# Substitutions in a minibinder against a Bacillaceae spore coat protein

The surface covered by the binder lay across several β-strands and neighbouring loops of a spore coat protein from Bacillaceae. It combined aliphatic and aromatic side chains with polar and charged ones.

The target sequence, possibly a single domain of the protein, was: MEEKNKKCIHDVLMTIPPNYPVNTIYLNGFPVKVWAFSNMDCEKCVAYFVNEEGQVVIFDIAKIDGISFGELEDDDFDDC

The starting design, a helical minibinder of 65 residues, was: QSKVELWLEMTKENIEFFEKNPDELIKQLMDLGMSKEEAKEAIRDVIEEMKKWLEVYKKLLAEEQ

A model of the two together, with the target as the first chain:
């Protein structure tokens, strides 16, 4: 279960472009408010995010339990 | 304002932050278990990657016009 959760978060982060808007990062169940995904380093297993204050915050990818994108994933794309 | 323009501006701001505030980022990476040298390398790699994406966004904006 932990192995699947880690792989899923890593796969999600690999699919989004740098600076893609992100609302919340969950670390072992604790919500951490952010503004955008900045980048990740797969070899070092860290992800960089920008918070609402414009500061870069860094998380261990293996400890991320979930990601909330807020409005952009569901609202922004005109499906046709 | 298009989403690509937003992404371009955010990327530019992130590059500036990484370049101007490396000591704070190094501290955060070391708190996660990296050595100081690993942290310096990681920051350099991320800056290079963001610069590549910055060029991608610039191309996309040029194509929209």
């Amino acid at each position: 279960m932990e192995e699947k959760n880690k792989k899923c978060i890593h796969d999600v982060l690999m699919t989004i472009p740098p600076n893609y808007p992100v609302n919340t990062i969950y670390l072992n169940g604790f919500p951490v408010k952010v503004w955008a995904f900045s980048n990740m380093d797969c070899e070092k297993c860290v992800a960089y995010f920008v918070n609402e204050e414009g500061q870069v915050v860094i998380f261990d990818i293996a400890k991320i339990d979930g990601i909330s994108f807020g409005e952009l994933e569901d609202d922004d794309f005109d499906d046709c | 304002q298009s989403k690509v323009e937003l992404w371009l501006e955010m990327t530019k701001e992130n590059i500036e932050f990484f370049e101007k505030n490396p000591d704070e980022l190094i501290k955060q990476l070391m708190d996660l278990g990296m050595s100081k040298e690993e942290a310096k390398e990681a920051i350099r790699d991320v800056i290079e990657e963001m610069k590549k994406w910055l060029e991608v966004y610039k191309k996309l904006l040029a194509e929209e016009q």

All structures and binding outcomes were computed, and none was tested by experiment. The starting design could not be placed on the target with confidence. It served as the first incumbent, the best design so far, from which each mutant was made and against which it was judged.

## M34F

With M34F, predicted affinity for the target increased. The binder now adopted a defined pose, in which the new phenylalanine, in the loop between helices 2 and 3, lay against target K44 and V46. A rigid ring probably covered the valine and the aliphatic part of the lysine better than a flexible methionine could. The substitution was carried forward.

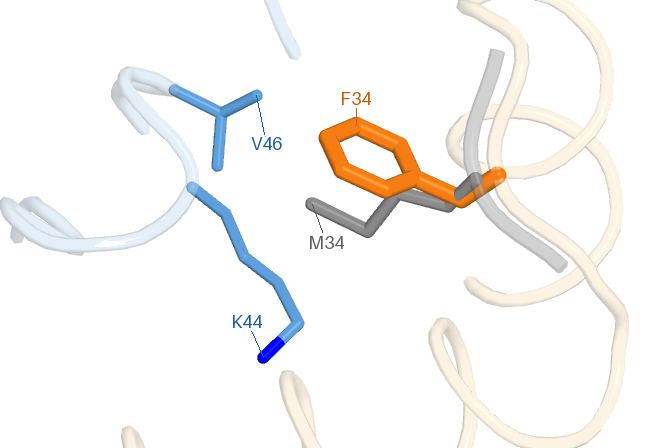
M34F beside target K44 and V46, with the old side chain in gray, the new one in orange and target residues in blue. These views use one predicted model apiece and draw its polar contacts as dashes; the discussion ignores those that don't recur across predictions.

## F18W

In the F18W mutant, modelled recognition of the target was poorer. Binder F18, on helix 1, had rested on target Y48 and V56, whereas the mutant had no reliable placement. The indole may have been too large for this hydrophobic site, and the incumbent was retained.

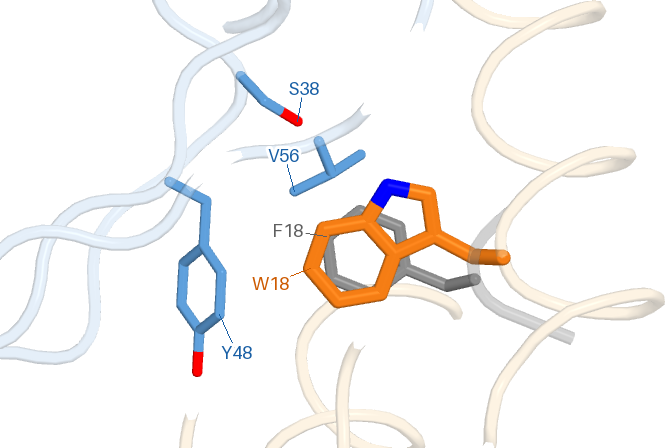
F18W with target S38, Y48 and V56.

## L29I, E38D, E41Y and M50L

When L29I, E38D, E41Y and M50L were combined, predicted binding deteriorated relative to the incumbent. Binder L29, on helix 2, had packed against target V46 and I58. On helix 3, E38 and E41 had only grazed target K44, as M50 had target S38 and N39. The pose became uncertain and the set was discarded. A β-branched residue at position 29 might have disturbed the packing, but no substitution was tested separately.

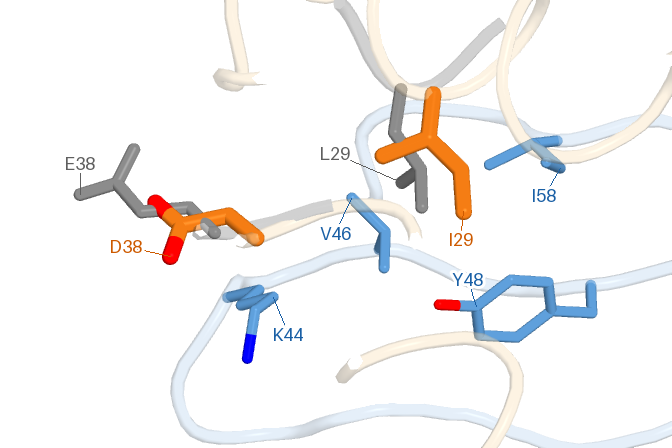
L29I and E38D with target K44, V46, Y48 and I58.

## L32F

Following L32F, affinity was expected to decrease. The leucine on helix 2 had contacted target I58, and with phenylalanine no dependable complex was obtained. Since both residues are hydrophobic, size or shape was the likelier difficulty. Leucine was kept.

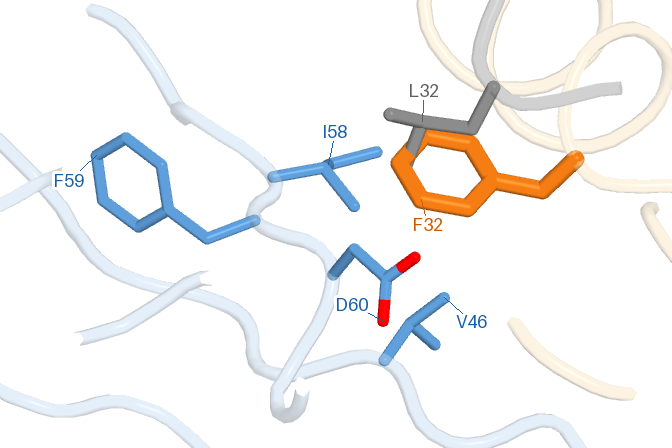
L32F near target V46, I58, F59 and D60.

## F18M

In the F18M mutant, predicted recognition was better. Methionine preserved the packing on target Y48 and V56, while binder L32 gained contact with target F59 and binder M50 with target N39. Taken with the tryptophan result, this suggested that a slimmer, flexible hydrophobic residue allowed the helices to settle more closely. The mutant, carrying M34F and F18M, became the incumbent.

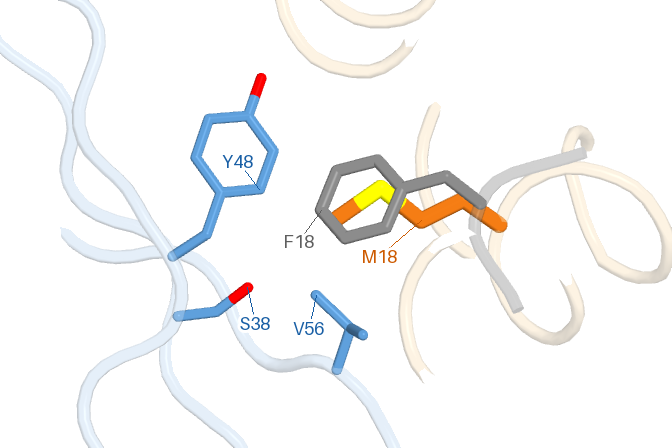
F18M with target S38, Y48 and V56.

## Q28V

With Q28V, computed binding fell below that of the incumbent. Binder Q28, on helix 2, had hydrogen-bonded to the backbone of target V56 and I58 and packed against V57 and I58. Valine kept only the packing on I58, and binder L32 lost target F59, although binder Y57 gained target P18. The loss probably reflected the missing amide, which can both donate and accept hydrogen bonds along a strand. Glutamine was retained.

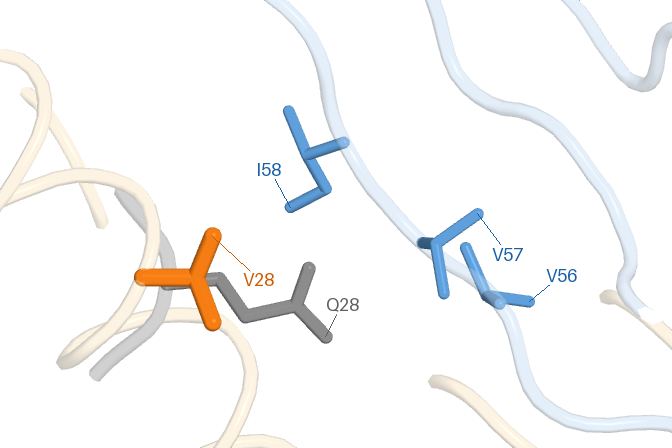
Q28V alongside target V56, V57 and I58.

## K3R

After K3R, predicted affinity stayed about the same. Neither lysine nor arginine made a persistent target contact from the start of helix 1, so exchanging one positive side chain for another had little apparent consequence. The incumbent was unchanged.

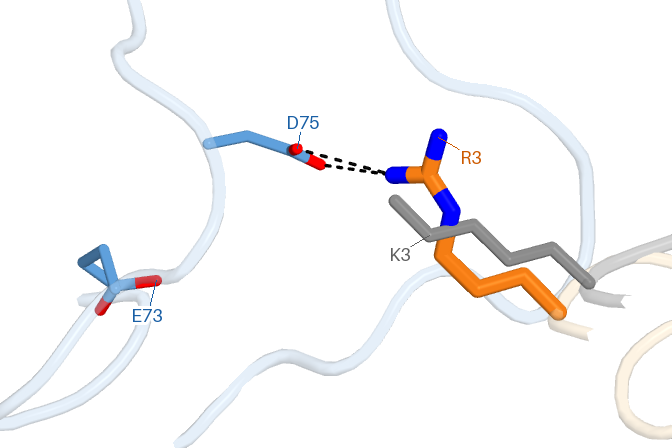
K3R with target E73 and D75.

## M10Y

In the M10Y mutant, modelled recognition was intact but no better. Tyrosine leaned on target N19 from helix 1, as methionine had, and its ring and hydroxyl found no additional partner. It was not adopted.

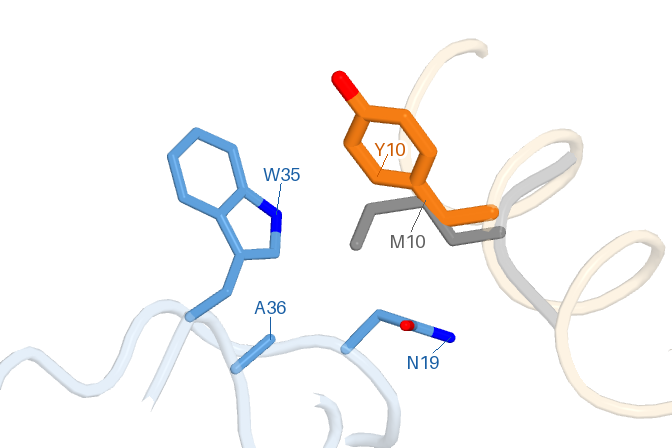
M10Y near target N19, W35 and A36.

## E49V

With E49V, predicted binding held steady against the incumbent. Both side chains merely brushed target N39 from helix 3, which suggested that the negative charge contributed little here. Glutamate stayed.

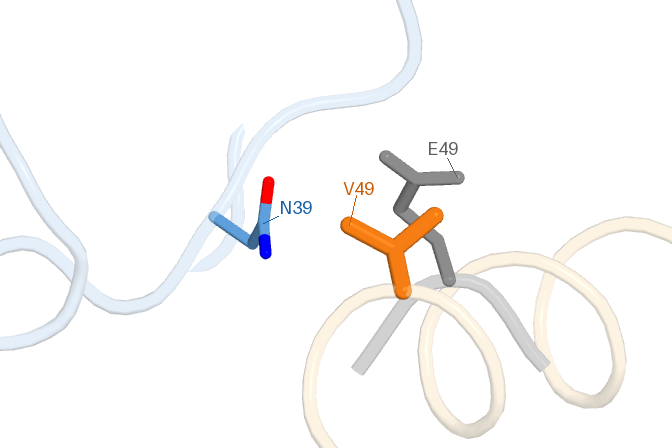
E49V beside target N39.

## Q28Y

Following Q28Y, expected affinity dropped sharply. The incumbent's glutamine had bonded to the backbone of target V56 and I58, whereas the tyrosine mutant could not be positioned reliably and was discarded. Like valine, tyrosine lacked the amide, and its bulk may also have held helix 2 away from the strand.

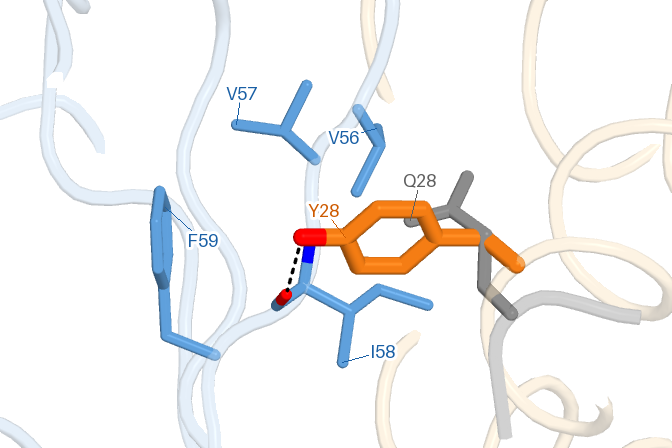
Q28Y with target V56, V57, I58 and F59.

## V46A

In the binder's V46A mutant, predicted recognition was essentially unchanged. Valine on helix 3 had touched target N39 and Y48, and alanine reached only Y48. The contact with N39 therefore seemed dispensable, but the smaller residue offered no advantage and was not kept.

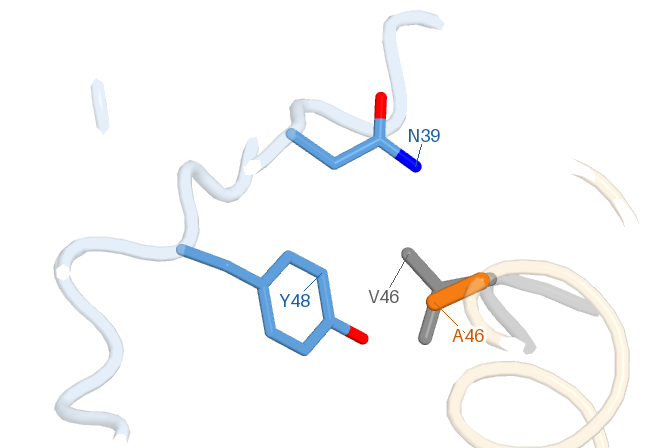
Binder V46A with target N39 and Y48.

## F17Y

With F17Y, computed binding remained level with the incumbent. Either ring lay against target Q55 and V56 from helix 1, so the added hydroxyl appeared to be tolerated without contributing. Phenylalanine was retained.

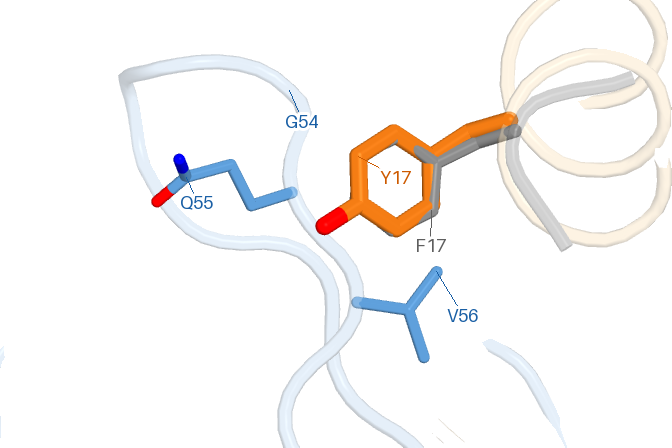
F17Y near target G54, Q55 and V56.

## M10D, T11M, M18H and E49K

When M10D, T11M, M18H and E49K were introduced together, predicted affinity decreased greatly. In the incumbent, M10 had packed on target N19, T11 had hydrogen-bonded to it, M18 had covered target Y48 and V56, and E49 had skimmed target N39. The mutant had no credible pose and was rejected. Removal of the threonine hydroxyl and placement of a polar histidine on a hydrophobic patch were both plausible causes, but they could not be separated from the other changes.

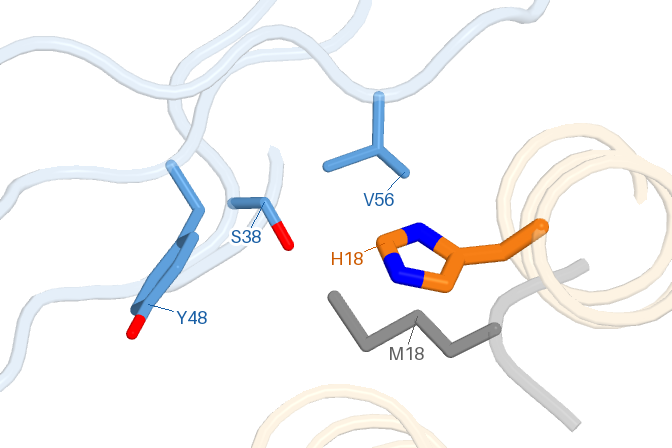
M18H with target S38, Y48 and V56.

## D45Q

In the D45Q mutant, modelled recognition was about as good as before. Neither residue engaged the target consistently from helix 3. Binder V46 lost its contact with target N39, at no evident cost, as in V46A. The incumbent stood.

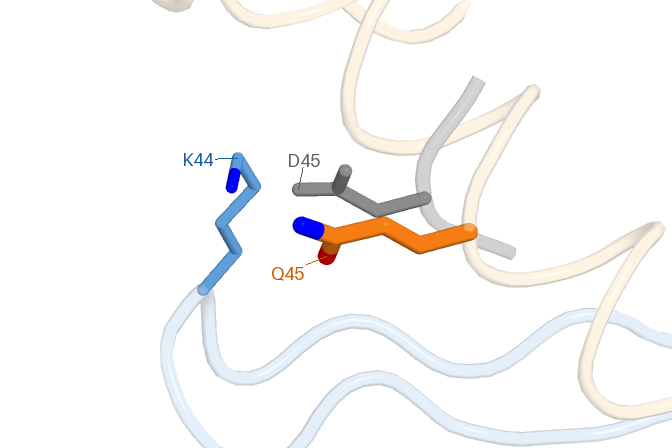
D45Q with target K44.

## M10R

With M10R, predicted binding held steady. Arginine maintained the packing on target N19 and extended to W35, while binder W53 gained target P17. These additional contacts did not translate into a better design, and the substitution was not carried forward.

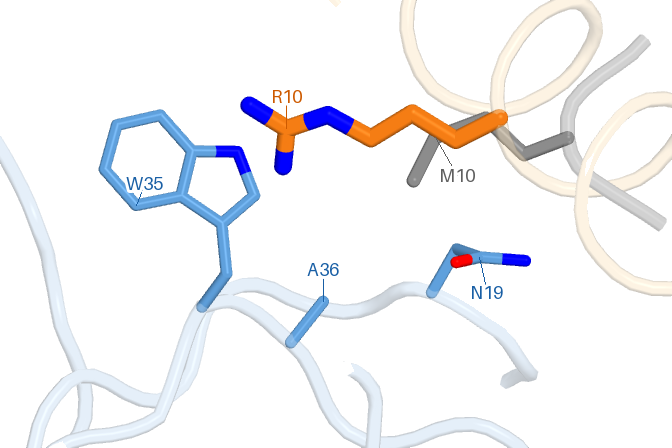
M10R near target N19, W35 and A36.

## M10G

After M10G, predicted affinity increased greatly. Side-chain packing on target N19 gave way to a hydrogen bond from the binder's backbone to that residue, and binder W53 and Y57 both gained contact with target P17. Glycine usually destabilises a helix, but methionine, tyrosine and arginine, which had performed alike, may all have kept helix 1 from approaching the target loop. M10G joined M34F and F18M in the incumbent.

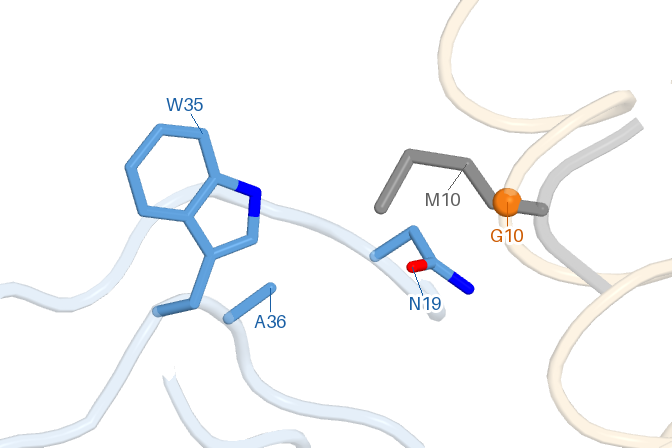
M10G near target N19, W35 and A36.

## K3R, W7M, N14D and M50N

In the mutant combining K3R, W7M, N14D and M50N, modelled recognition was better. On helix 1, R3 lightly touched target Y20, M7 kept the tryptophan's packing on target P17, N19 and Y20, and D14 kept the asparagine's hydrogen bonds to target N19 and S38. On helix 3, N50 still packed on target N39 and added hydrogen bonds to S38 and N39.

Elsewhere, binder E41 formed a salt bridge with target K44, and binder E49 settled against target N39. Less favourably, binder D45 came close to the like-charged target D41, and binder Y57 lost target P17. Better polar pairing may have outweighed these costs, although this mutant alone could not assign the gain to any one substitution. All four were carried forward.

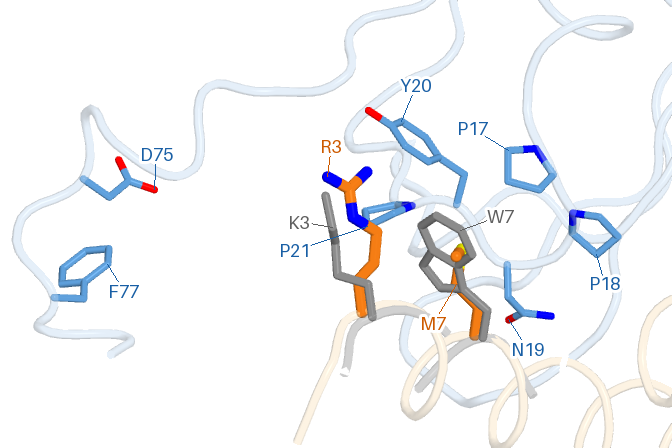
W7M and K3R with target residues including P17, P18, N19 and Y20.

## D14N

With the reversion D14N, predicted binding deteriorated markedly. Asparagine held the hydrogen bond to target N19 but lost that to S38. The salt bridge from binder E41 to target K44 and the packing of binder V46 on target N39 also disappeared, as did the close approach of binder D45 to target D41. This isolated D14 as important in the incumbent, perhaps because a carboxylate accepts hydrogen bonds more strongly than an amide and so steadied the whole pose. Aspartate was retained.

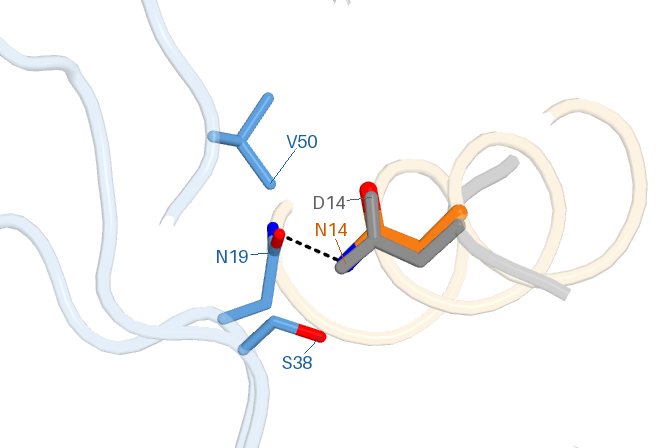
D14N with target N19, S38 and V50.

## R3L, T11Y, D14K and Q28L

Following R3L, T11Y, D14K and Q28L, expected affinity fell steeply. Binder R3 had made only glancing contact with target Y20, but T11 had hydrogen-bonded to target N19, D14 to target N19 and S38, and Q28 to the backbone of target V56 and I58. No trustworthy pose remained, and the set was discarded. The result agreed with the single substitutions at positions 14 and 28, though the share of each change was unknown.

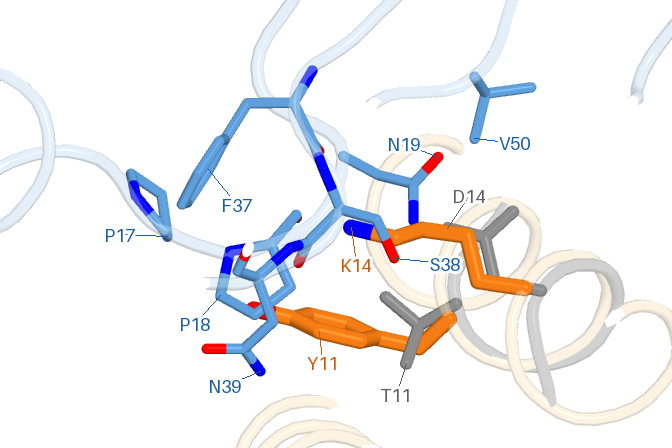
D14K and T11Y, laid onto the earlier design's pose, with target residues including P17, P18, N19, S38 and N39.

## The resulting design

The best design overall carried K3R, W7M, M10G, N14D, F18M, M34F and M50N. Its predicted binding was far better than that of the starting design, and its interface was modelled with confidence.

Its sequence was: QSRVELMLEGTKEDIEFMEKNPDELIKQLMDLGFSKEEAKEAIRDVIEENKKWLEVYKKLLAEEQ

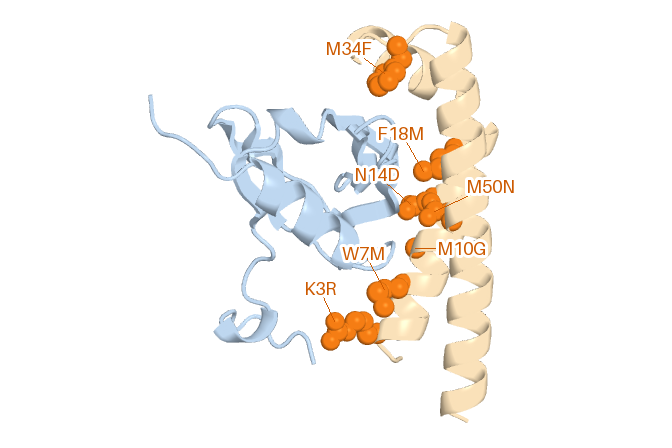
The whole final complex, with the target in pale blue, the binder in pale orange and side chains that differ from the start as orange spheres.

## What the target required of a binder

Over the target's strands, the predictions favoured hydrophobic side chains of suitable size. These were methionine at binder position 18, against target Y48 and V56, leucine at 32, against target I58 and F59, and phenylalanine at 34, against target K44 and V46. Binder F17, L25 and L29 completed this patch. Within it, glutamine was preferred at position 28, where it bonded to the backbone of target V56 and I58.

Around target N19, S38 and N39, the predictions favoured compact residues and hydrogen bonding. The evidence was clearest for glycine at binder position 10 and aspartate at 14, while T11 and N50 belonged to the same network but were changed only in combinations. Binder M7, W53 and Y57 covered the target loop from P17 to Y20, and binder E41 paired with target K44.

The changes to avoid, according to the predictions, were larger aromatic residues at positions 18 and 32, loss of the amide at 28 and loss of the carboxylate at 14. Long side chains at position 10 were tolerated but fell well short of glycine, and the single substitutions tried at binder positions 3, 17, 45, 46 and 49 made little difference.